# Designing a minibinder for a cupin

The target is a cupin from Gammaproteobacteria.

Target sequence: MKNFYFCKILSLLVLIVWSGQLYAADAPLNTTFELPAMLQGQEMRIVEVNLAPGQASSPHRHNAHVYVYVLQGEVEMQVRGGPIRRLKVGDTFYELPDDIHQVSRNVSTSAPAKFLVHMIKKAGEPATVPVP

Starting binder sequence: QEFSFEERLERALKRAKKIVKEFRENEGGDSPDAQAFLVLPIVARVHRRFPGQSPKEVVEAQKIILDAVFSQ

Modelled complex:
Amino acid sequence: MKNFYFCKILSLLVLIVWSGQLYAADAPLNTTFELPAMLQGQEMRIVEVNLAPGQASSPHRHNAHVYVYVLQGEVEMQVRGGPIRRLKVGDTFYELPDDIHQVSRNVSTSAPAKFLVHMIKKAGEPATVPVP
Amino acid sequence: QEFSFEERLERALKRAKKIVKEFRENEGGDSPDAQAFLVLPIVARVHRRFPGQSPKEVVEAQKIILDAVFSQ
């Protein structure tokens, strides 16, 4: 059994007292919404990714049109077969449905990195699929 | 710093309408891929208009703009 009681009280206080959904200590953004009717069968998935100092993600694909926007820190990103891109706050990165995201890593050994991943994907499909 | 959230939203919406107009004038297609190439630039522009805003606020602005541009 988890410490449900104390975690619930603290979460409620943060949301009520400090407008918690805007507070930096809240959970990373992870949301999905239907796109307008002309894009039937597709959805927008938006995920905030946080990489600890030195952290890297494993190679993966999204089977989606992907737009990345860097929020904090500095990262390297690469679509397999393409150049490695070094990205700072405000820089962007794009992936096509057939692309494999080969490199996604925080280049800092001392500071975290954050970025938003926007995906236009087929509804009901996984957002991320590991690849070798 | 001079622009309110509402003013930033209006400016982003104006830009989004221009993107849609140019897409249609350049004979953009109706396929899912073509529609993604229309939607993603709109989404990307919101980040430029809302520097320093939380991810939730930017996403809310993106939703409002997409609804306004494509539902009318």

All structures and binding outcomes here are computed predictions, not measurements.

## 1. L40D and E57Y

Binder Leu40, in helix 2, rests against target His65 and Ile120, while Glu57, in helix 3, has no steady partner. Which direction does binding move with L40D and E57Y?

Downward, by prediction, so both edits are dropped. Asp40 touches target Tyr67 instead, and Tyr57 reaches target Val17. Burying a charge among largely nonpolar groups is the likely cost, though neither edit is tested alone.

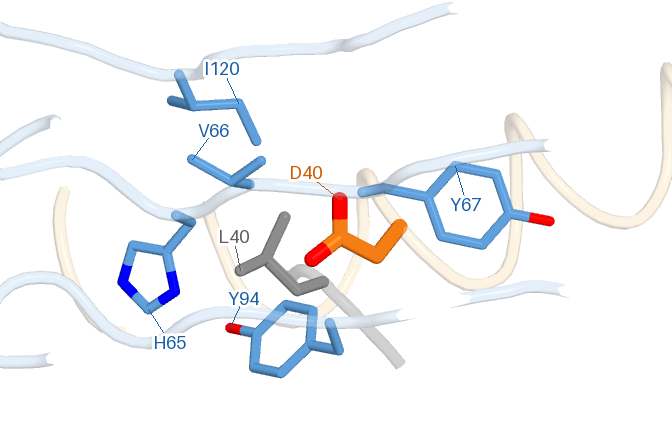
L40D near target His65, Tyr67 and Ile120, with the old side chain gray, the new one orange and target residues blue. Only one of the repeated predictions is pictured each time, with dashes for its possible hydrogen bonds; only those that persist from model to model count as bonds in the text.

## 2. A44L and F70Y

Binder Ala44 meets target Tyr67, and the binder's loop residue Phe70 lies against target Pro36 and Met38. Is the variant with A44L and F70Y likely to gain or lose affinity?

It is predicted to lose affinity. Both positions keep their partners, and Tyr70 adds target Leu39. Binder Arg24 and Ala36 also gain contacts, but binder Asp33 loses its hydrogen bond to target His65. The extra bulk may nudge helix 2 out of place.

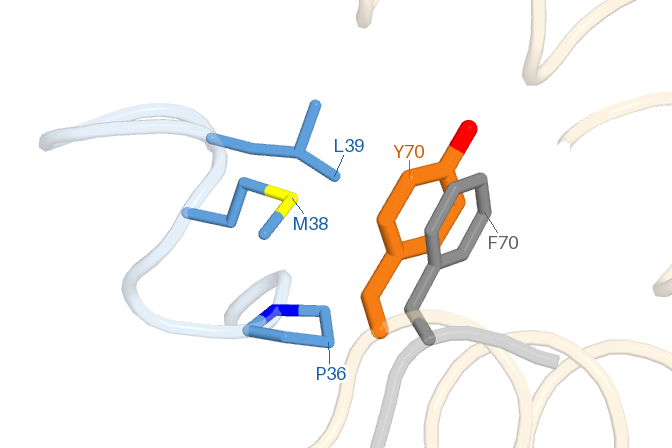
F70Y beside target Pro36, Met38 and Leu39.

## 3. V43W and E57L

Binder Val43 nestles against target Tyr67 and His118, whereas Glu57 makes no lasting contact. Is complex formation favoured or disfavoured by V43W and E57L?

Strongly disfavoured, in the prediction. No reliable arrangement of the complex emerges, so new contacts cannot be read. Tryptophan is plausibly too large for valine's space, although E57L may contribute.

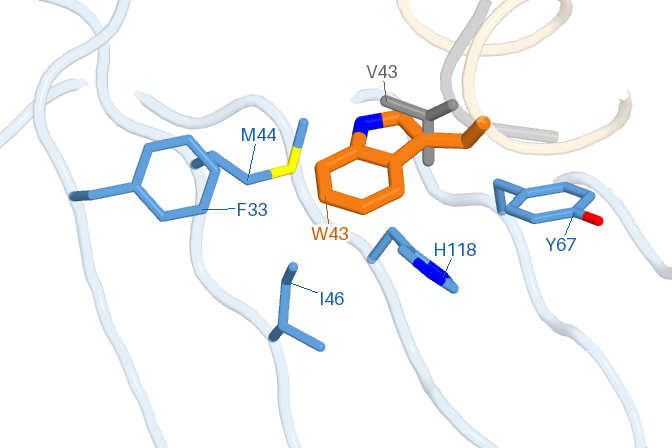
V43W, laid onto the earlier design's pose, amid target Phe33, Met44, Ile46, Tyr67 and His118.

## 4. D33I and F70Y

Binder Asp33 hydrogen-bonds to target His65, and Phe70 covers target Pro36 and Met38. Which way do D33I and F70Y move binding?

Predicted binding falls. Tyr70 again adds target Leu39, but the binder shifts, and its Ile33 and Ala36 lose hold of target His65. Isoleucine cannot replace the hydrogen bond, which may explain the decline, but F70Y is also a suspect.

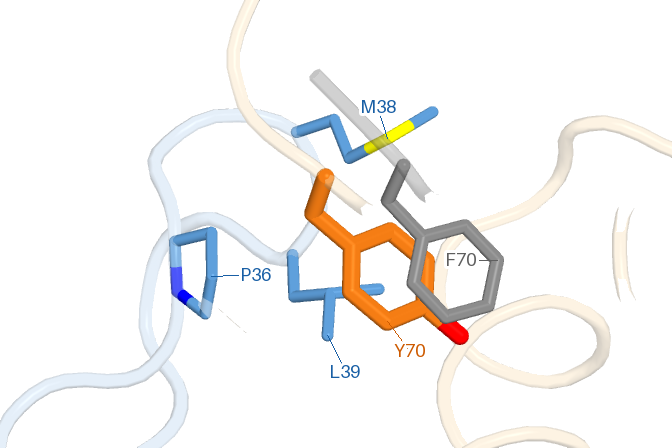
F70Y with target Pro36, Met38 and Leu39.

## 5. V43Y and V59A

Binder Val43 contacts target Tyr67 and His118, and Val59, in helix 3, contacts target Leu29 and Ile46. Should affinity rise or fall with V43Y and V59A?

It is expected to fall sharply, and the binder cannot be placed with confidence. As in variant 3, a large aromatic at position 43 probably crowds the interface. Trimming Val59 may also remove useful nonpolar surface.

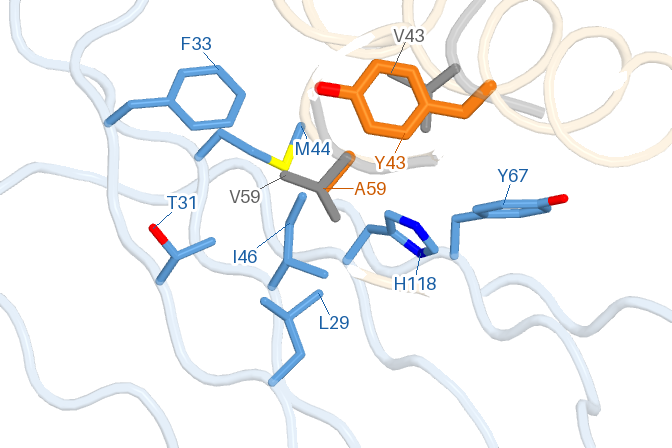
V43Y and V59A among target Leu29, Ile46, Tyr67 and His118.

## 6. L40Y

Binder Leu40 leans on target His65 and Ile120. Does L40Y favour or disfavour complex formation?

Neither, as modelled, so leucine stays. Tyr40 hydrogen-bonds to the backbone of target His65, His118 and Ile120 and also reaches target Tyr67 and Tyr94. The binder shifts, however, and accommodating the rigid ring and its hydroxyl may cost as much as these contacts return.

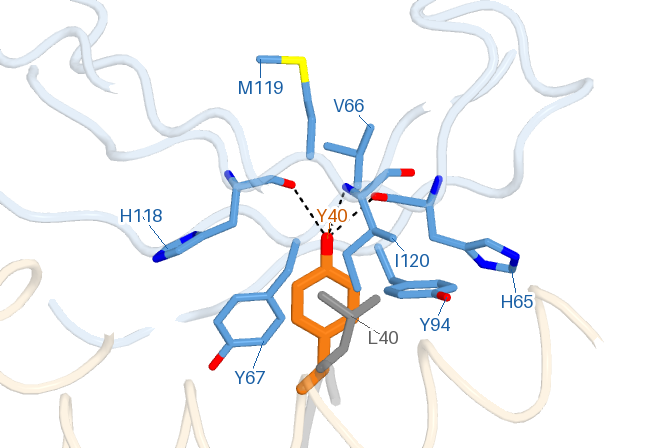
L40Y amid target His65, Tyr67, Tyr94, His118 and Ile120.

## 7. K56R

Binder Lys56, in helix 3, touches target Gln21. Where does binding go with K56R?

Nowhere; the prediction stays about flat, and the edit is not kept. Arg56 hydrogen-bonds to the backbone of target Ala27 and lies along target Leu29. It preserves the positive charge and seems to trade one peripheral contact for others of similar worth.

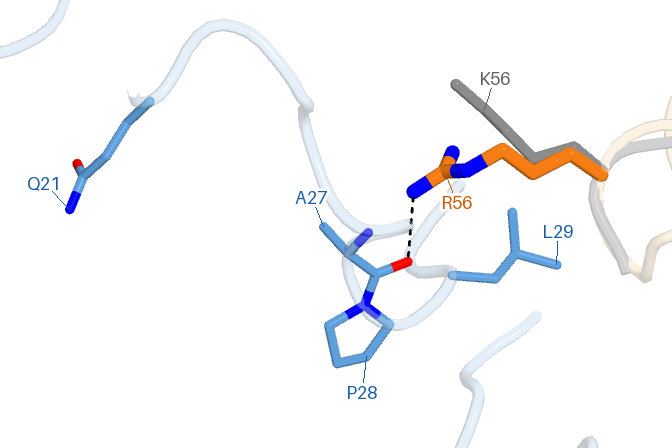
K56R near target Gln21, Ala27 and Leu29.

## 8. K63M

Binder Lys63 lies against target Phe33. Is the K63M variant likely to gain or lose affinity?

Likely neither; predicted affinity holds, and lysine remains. Met63 meets the same ring, while binder Asp33 sits less snugly against target His65. Lysine's hydrocarbon stretch probably already supplies what methionine offers here.

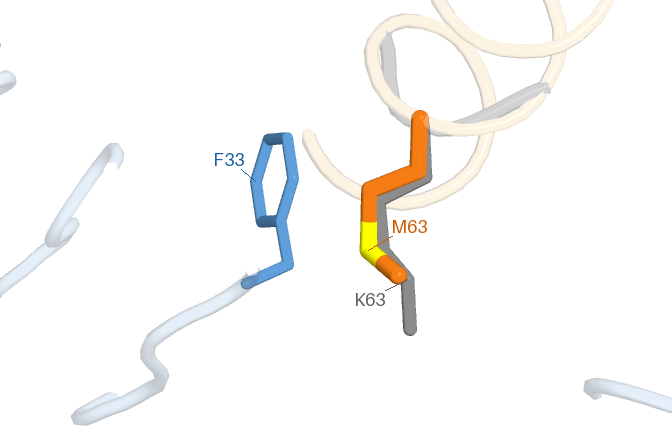
K63M beside target Phe33, with the old binder laid onto the new pose.

## 9. H47W and Q62Y

Binder His47 touches target Tyr69 and hydrogen-bonds to target His118, while Gln62 only grazes target Ile46 and His118. Is the complex favoured or disfavoured by H47W and Q62Y?

Disfavoured, by prediction. Both new residues hydrogen-bond to target His118. Trp47 spreads over target Tyr69, Leu71 and Leu116, and Tyr62 presses on target Ile46. The binder also shifts, suggesting that the larger rings gain contacts at the expense of overall fit.

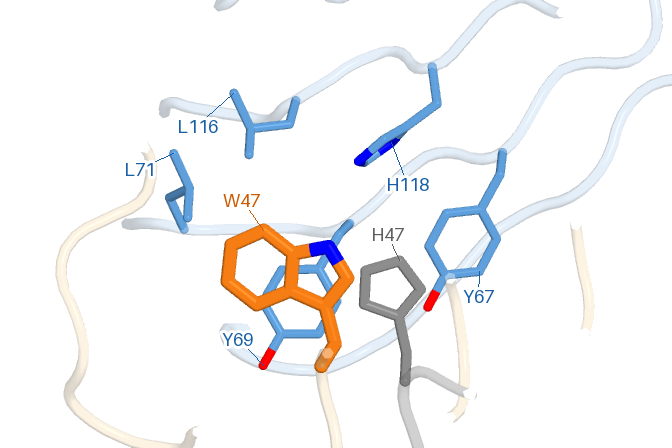
H47W among target Tyr69, Leu71, Leu116 and His118.

## 10. L40M and K56M

Binder Leu40 contacts target His65 and Ile120, and Lys56 contacts target Gln21. Which direction does binding take with L40M and K56M?

Computed binding stays roughly level, so the pair is set aside. Met40 adds target Val66 and Tyr67 to leucine's partners, while Met56 merely brushes target Leu29. Either both edits are neutral or their effects cancel.

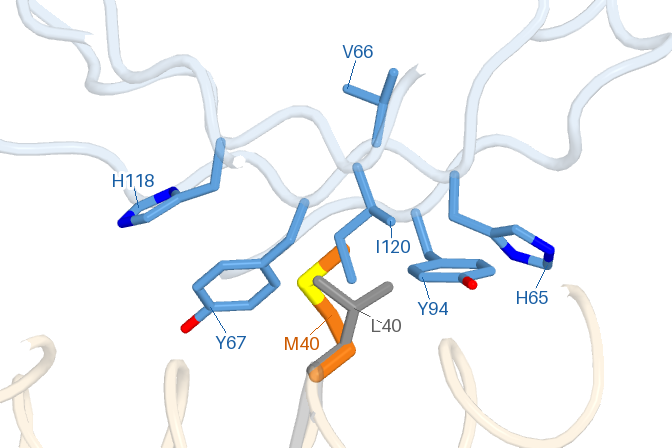
L40M near target His65, Val66, Tyr67 and Ile120.

## 11. A44G and L66I

Binder Ala44 sits against target Tyr67, and Leu66, in helix 3, against target Phe33. Do A44G and L66I raise or lower affinity?

Modelled affinity hardly changes, and neither edit is kept. Gly44 nearly loses target Tyr67, while Ile66 adds target Pro36 and binder Phe70 adds target Leu39. A small loss on one helix may balance small gains elsewhere.

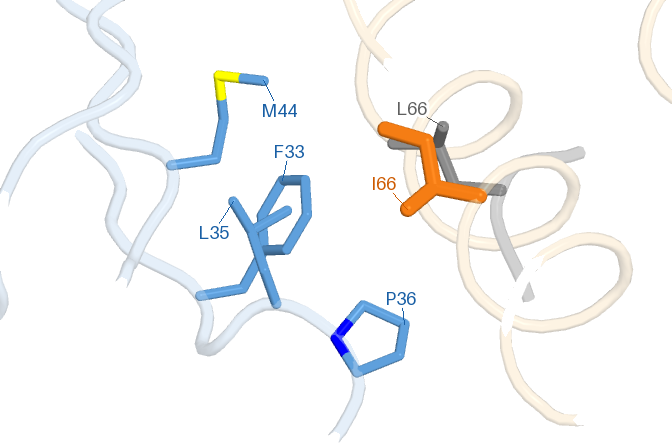
L66I beside target Phe33, Leu35, Pro36 and Met44.

## 12. F70V

Binder Phe70 rests on target Pro36 and Met38. Does F70V help or hinder complex formation?

Neither, in the prediction, and the starting binder is still the best design so far. Val70 keeps both partners, though the binder shifts and its Asp33 loosens against target His65. This patch apparently does not require an aromatic ring.

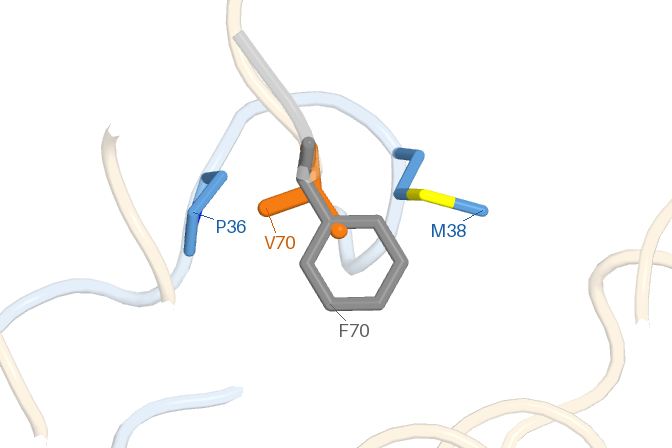
F70V against target Pro36 and Met38.

## 13. L40M

Binder Leu40 has target His65 and Ile120 as its partners. Which way does binding move with L40M alone?

Upward, by prediction, making this the best design so far. Met40 keeps both partners and adds target Tyr67, Tyr94 and His118. Binder Ala36 gains target Ile120, although Asp33 fits less closely against target His65. Flexible, nonpolar methionine probably fills this hollow more fully than leucine and more easily than tyrosine. Comparison with variant 10 suggests that K56M cancels the benefit there.

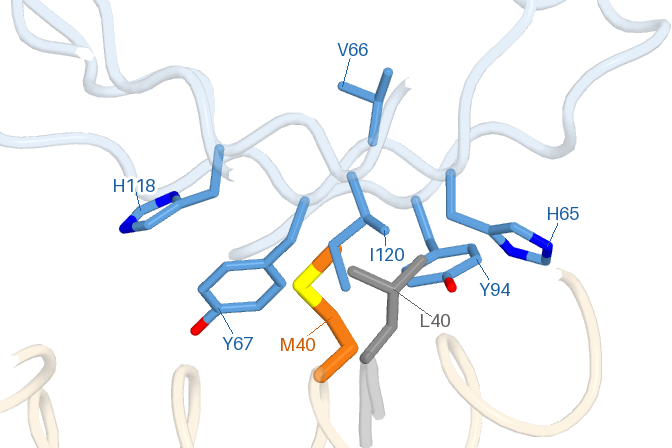
L40M amid target His65, Tyr67, Tyr94, His118 and Ile120.

## 14. S4D and M40L

Binder Ser4 lies in a loop with no steady target contact, while Met40 spans target His65, Tyr67, Tyr94, His118 and Ile120. Is affinity gained or lost with S4D and M40L?

The prediction is a loss, so Ser4 and Met40 stay. Asp4 finds no partner, and Leu40 retains only target Ile120. Since this reverses variant 13, a less well filled hollow is the likelier cause.

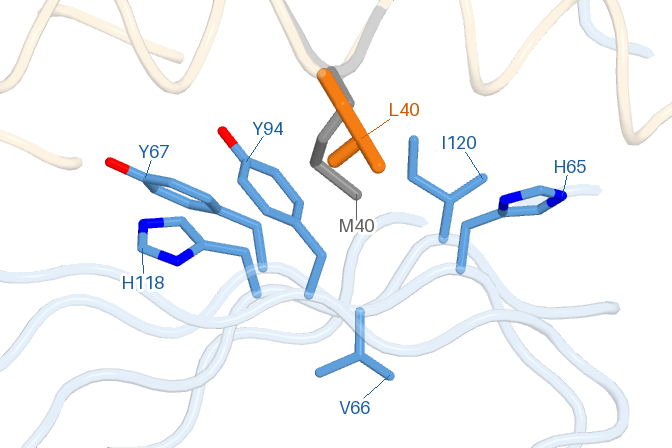
M40L amid target His65, Tyr67, Tyr94, His118 and Ile120.

## 15. Q62I and K63N

Binder Gln62 skims target Ile46 and His118, and Lys63 meets target Phe33. Is complex formation favoured or disfavoured by Q62I and K63N?

Favoured, as modelled, and both edits are carried forward. Ile62 lightly touches target Phe33, Ile46 and His118, Asn63 keeps target Phe33, and binder Pro55 loses target Leu116. These contacts do not explain the gain, though isoleucine may suit the nonpolar surroundings better than glutamine.

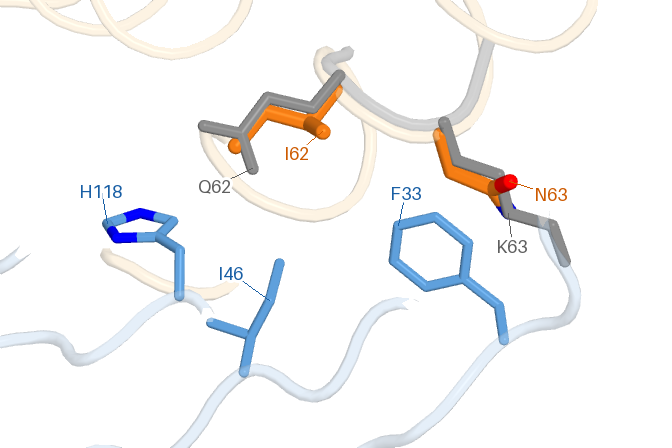
Q62I and K63N near target Phe33, Ile46 and His118.

## 16. P32L

Binder Pro32, early in helix 2, makes only glancing contact with target Gln42. Where does P32L take binding?

Downward, in the prediction, so proline stays. Leu32 settles against target Leu39 and Gln42, but binder Asp33 loses its hydrogen bond to target His65, and Met40 loses target His118 and Met119. Proline may set the start of the helix in a way that supports those contacts.

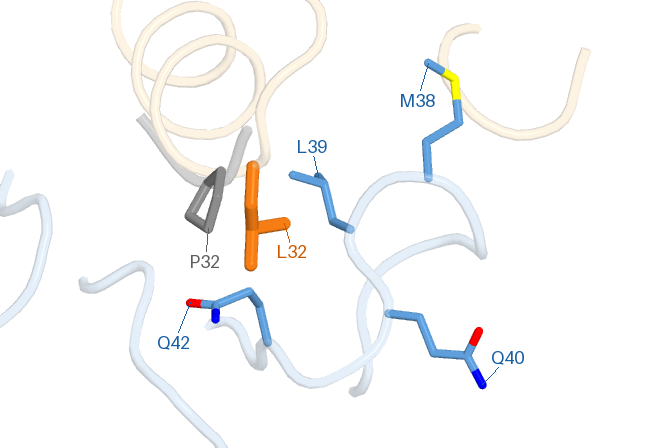
P32L beside target Met38, Leu39, Gln40 and Gln42.

## 17. V39I and D67Q

Binder Val39 touches target Leu39 and Ile120, while Asp67, in helix 3, has no steady partner. Is the variant with V39I and D67Q likely to gain or lose affinity?

It is predicted to gain affinity and becomes the best design so far. Ile39 contacts target Leu35 and Ile120, and Gln67 hydrogen-bonds to the backbone of target Glu34. Binder Phe37 and Leu66 gain target Leu96 and Met44, respectively. Fuller packing, the new bond and removal of a negative charge near target Glu34 could all help, so neither edit takes sole credit.

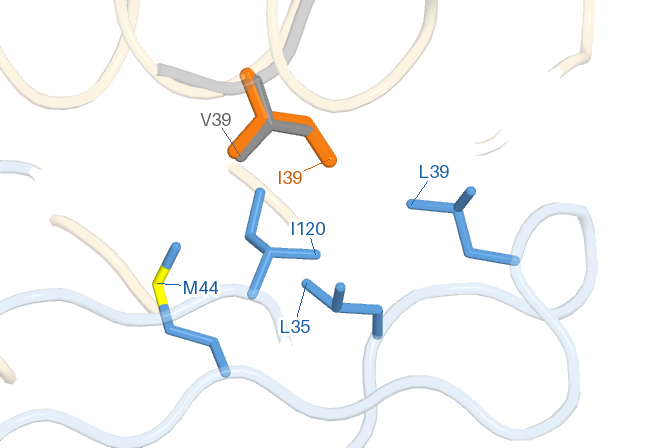
V39I among target Leu35, Leu39, Met44 and Ile120.

## 18. P41R

Binder Pro41 sits within helix 2 and makes no lasting target contact. Does P41R favour or disfavour the complex?

The prediction favours it, and the edit is kept. Arg41 has no steady partner either. Binder Ala36 gains target Ile120 and Met40 gains target Val66, while contacts with target Leu35 and Met44 lapse. The benefit is presumably indirect: proline interrupts backbone hydrogen bonding in mid-helix, so replacing it may steady helix 2.

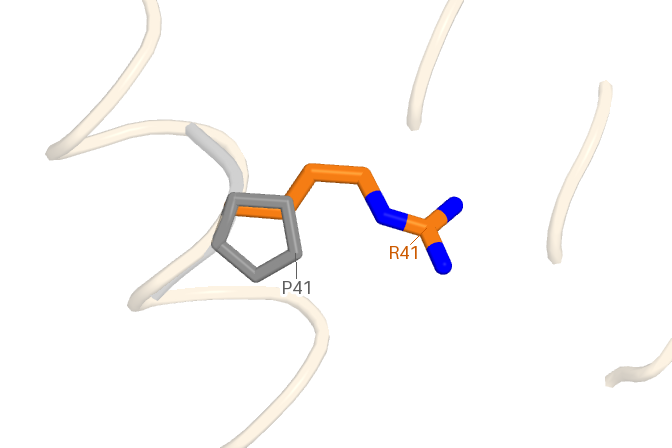
P41R, with no target residue close enough to be drawn.

## What this target wants from a binder

Variant 18 is the best design overall, with far better predicted binding than the start. It carries V39I, L40M, P41R, Q62I, K63N and D67Q.

Final binder sequence: QEFSFEERLERALKRAKKIVKEFRENEGGDSPDAQAFLIMRIVARVHRRFPGQSPKEVVEAINIILQAVFSQ

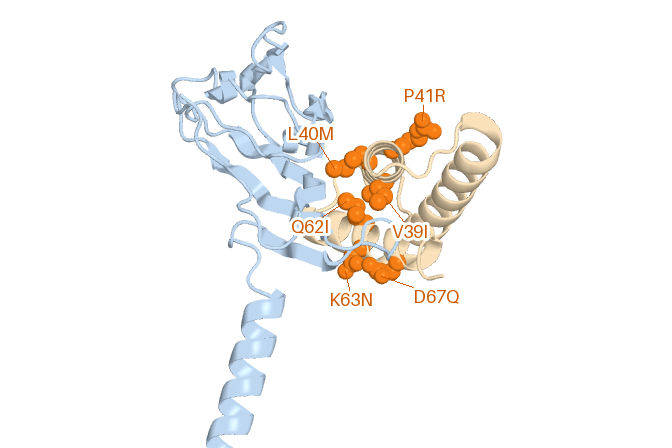
The final complex, with the target pale blue, the binder pale orange and side chains that differ from the start as orange spheres.

The predictions favour two helices laying closely fitted, mostly nonpolar side chains across the target's strands. On helix 2, position 40 does best with flexible methionine, which finally contacts target Val66, Tyr67, Tyr94, His118, Met119 and Ile120. Binder Ala36, Phe37 and Ile39 extend this patch, and compact Val43 and Ala44 fit against target Tyr67. On either side, polar Asp33 and His47 hydrogen-bond to target His65 and His118, respectively.

On helix 3, nonpolar Pro55, Val59 and Leu66 cover target Leu71, Leu116, Leu29, Ile46 and Phe33. Binder Ile62 with Asn63 is favoured as a pair, as is Ile39 with Gln67, whose amide reaches the backbone of target Glu34. Binder position 70 accepts either phenylalanine or valine against target Pro36 and Met38.

The predictions argue most strongly against large aromatics at binder position 43, and also against aspartate at 40, loss of Asp33, tyrosine at 70 and bulky rings at 47 and 62, although all these warnings come from paired edits. They favour proline near the start of helix 2 but not in its middle, and they do not reliably reward added contacts that disturb the existing fit.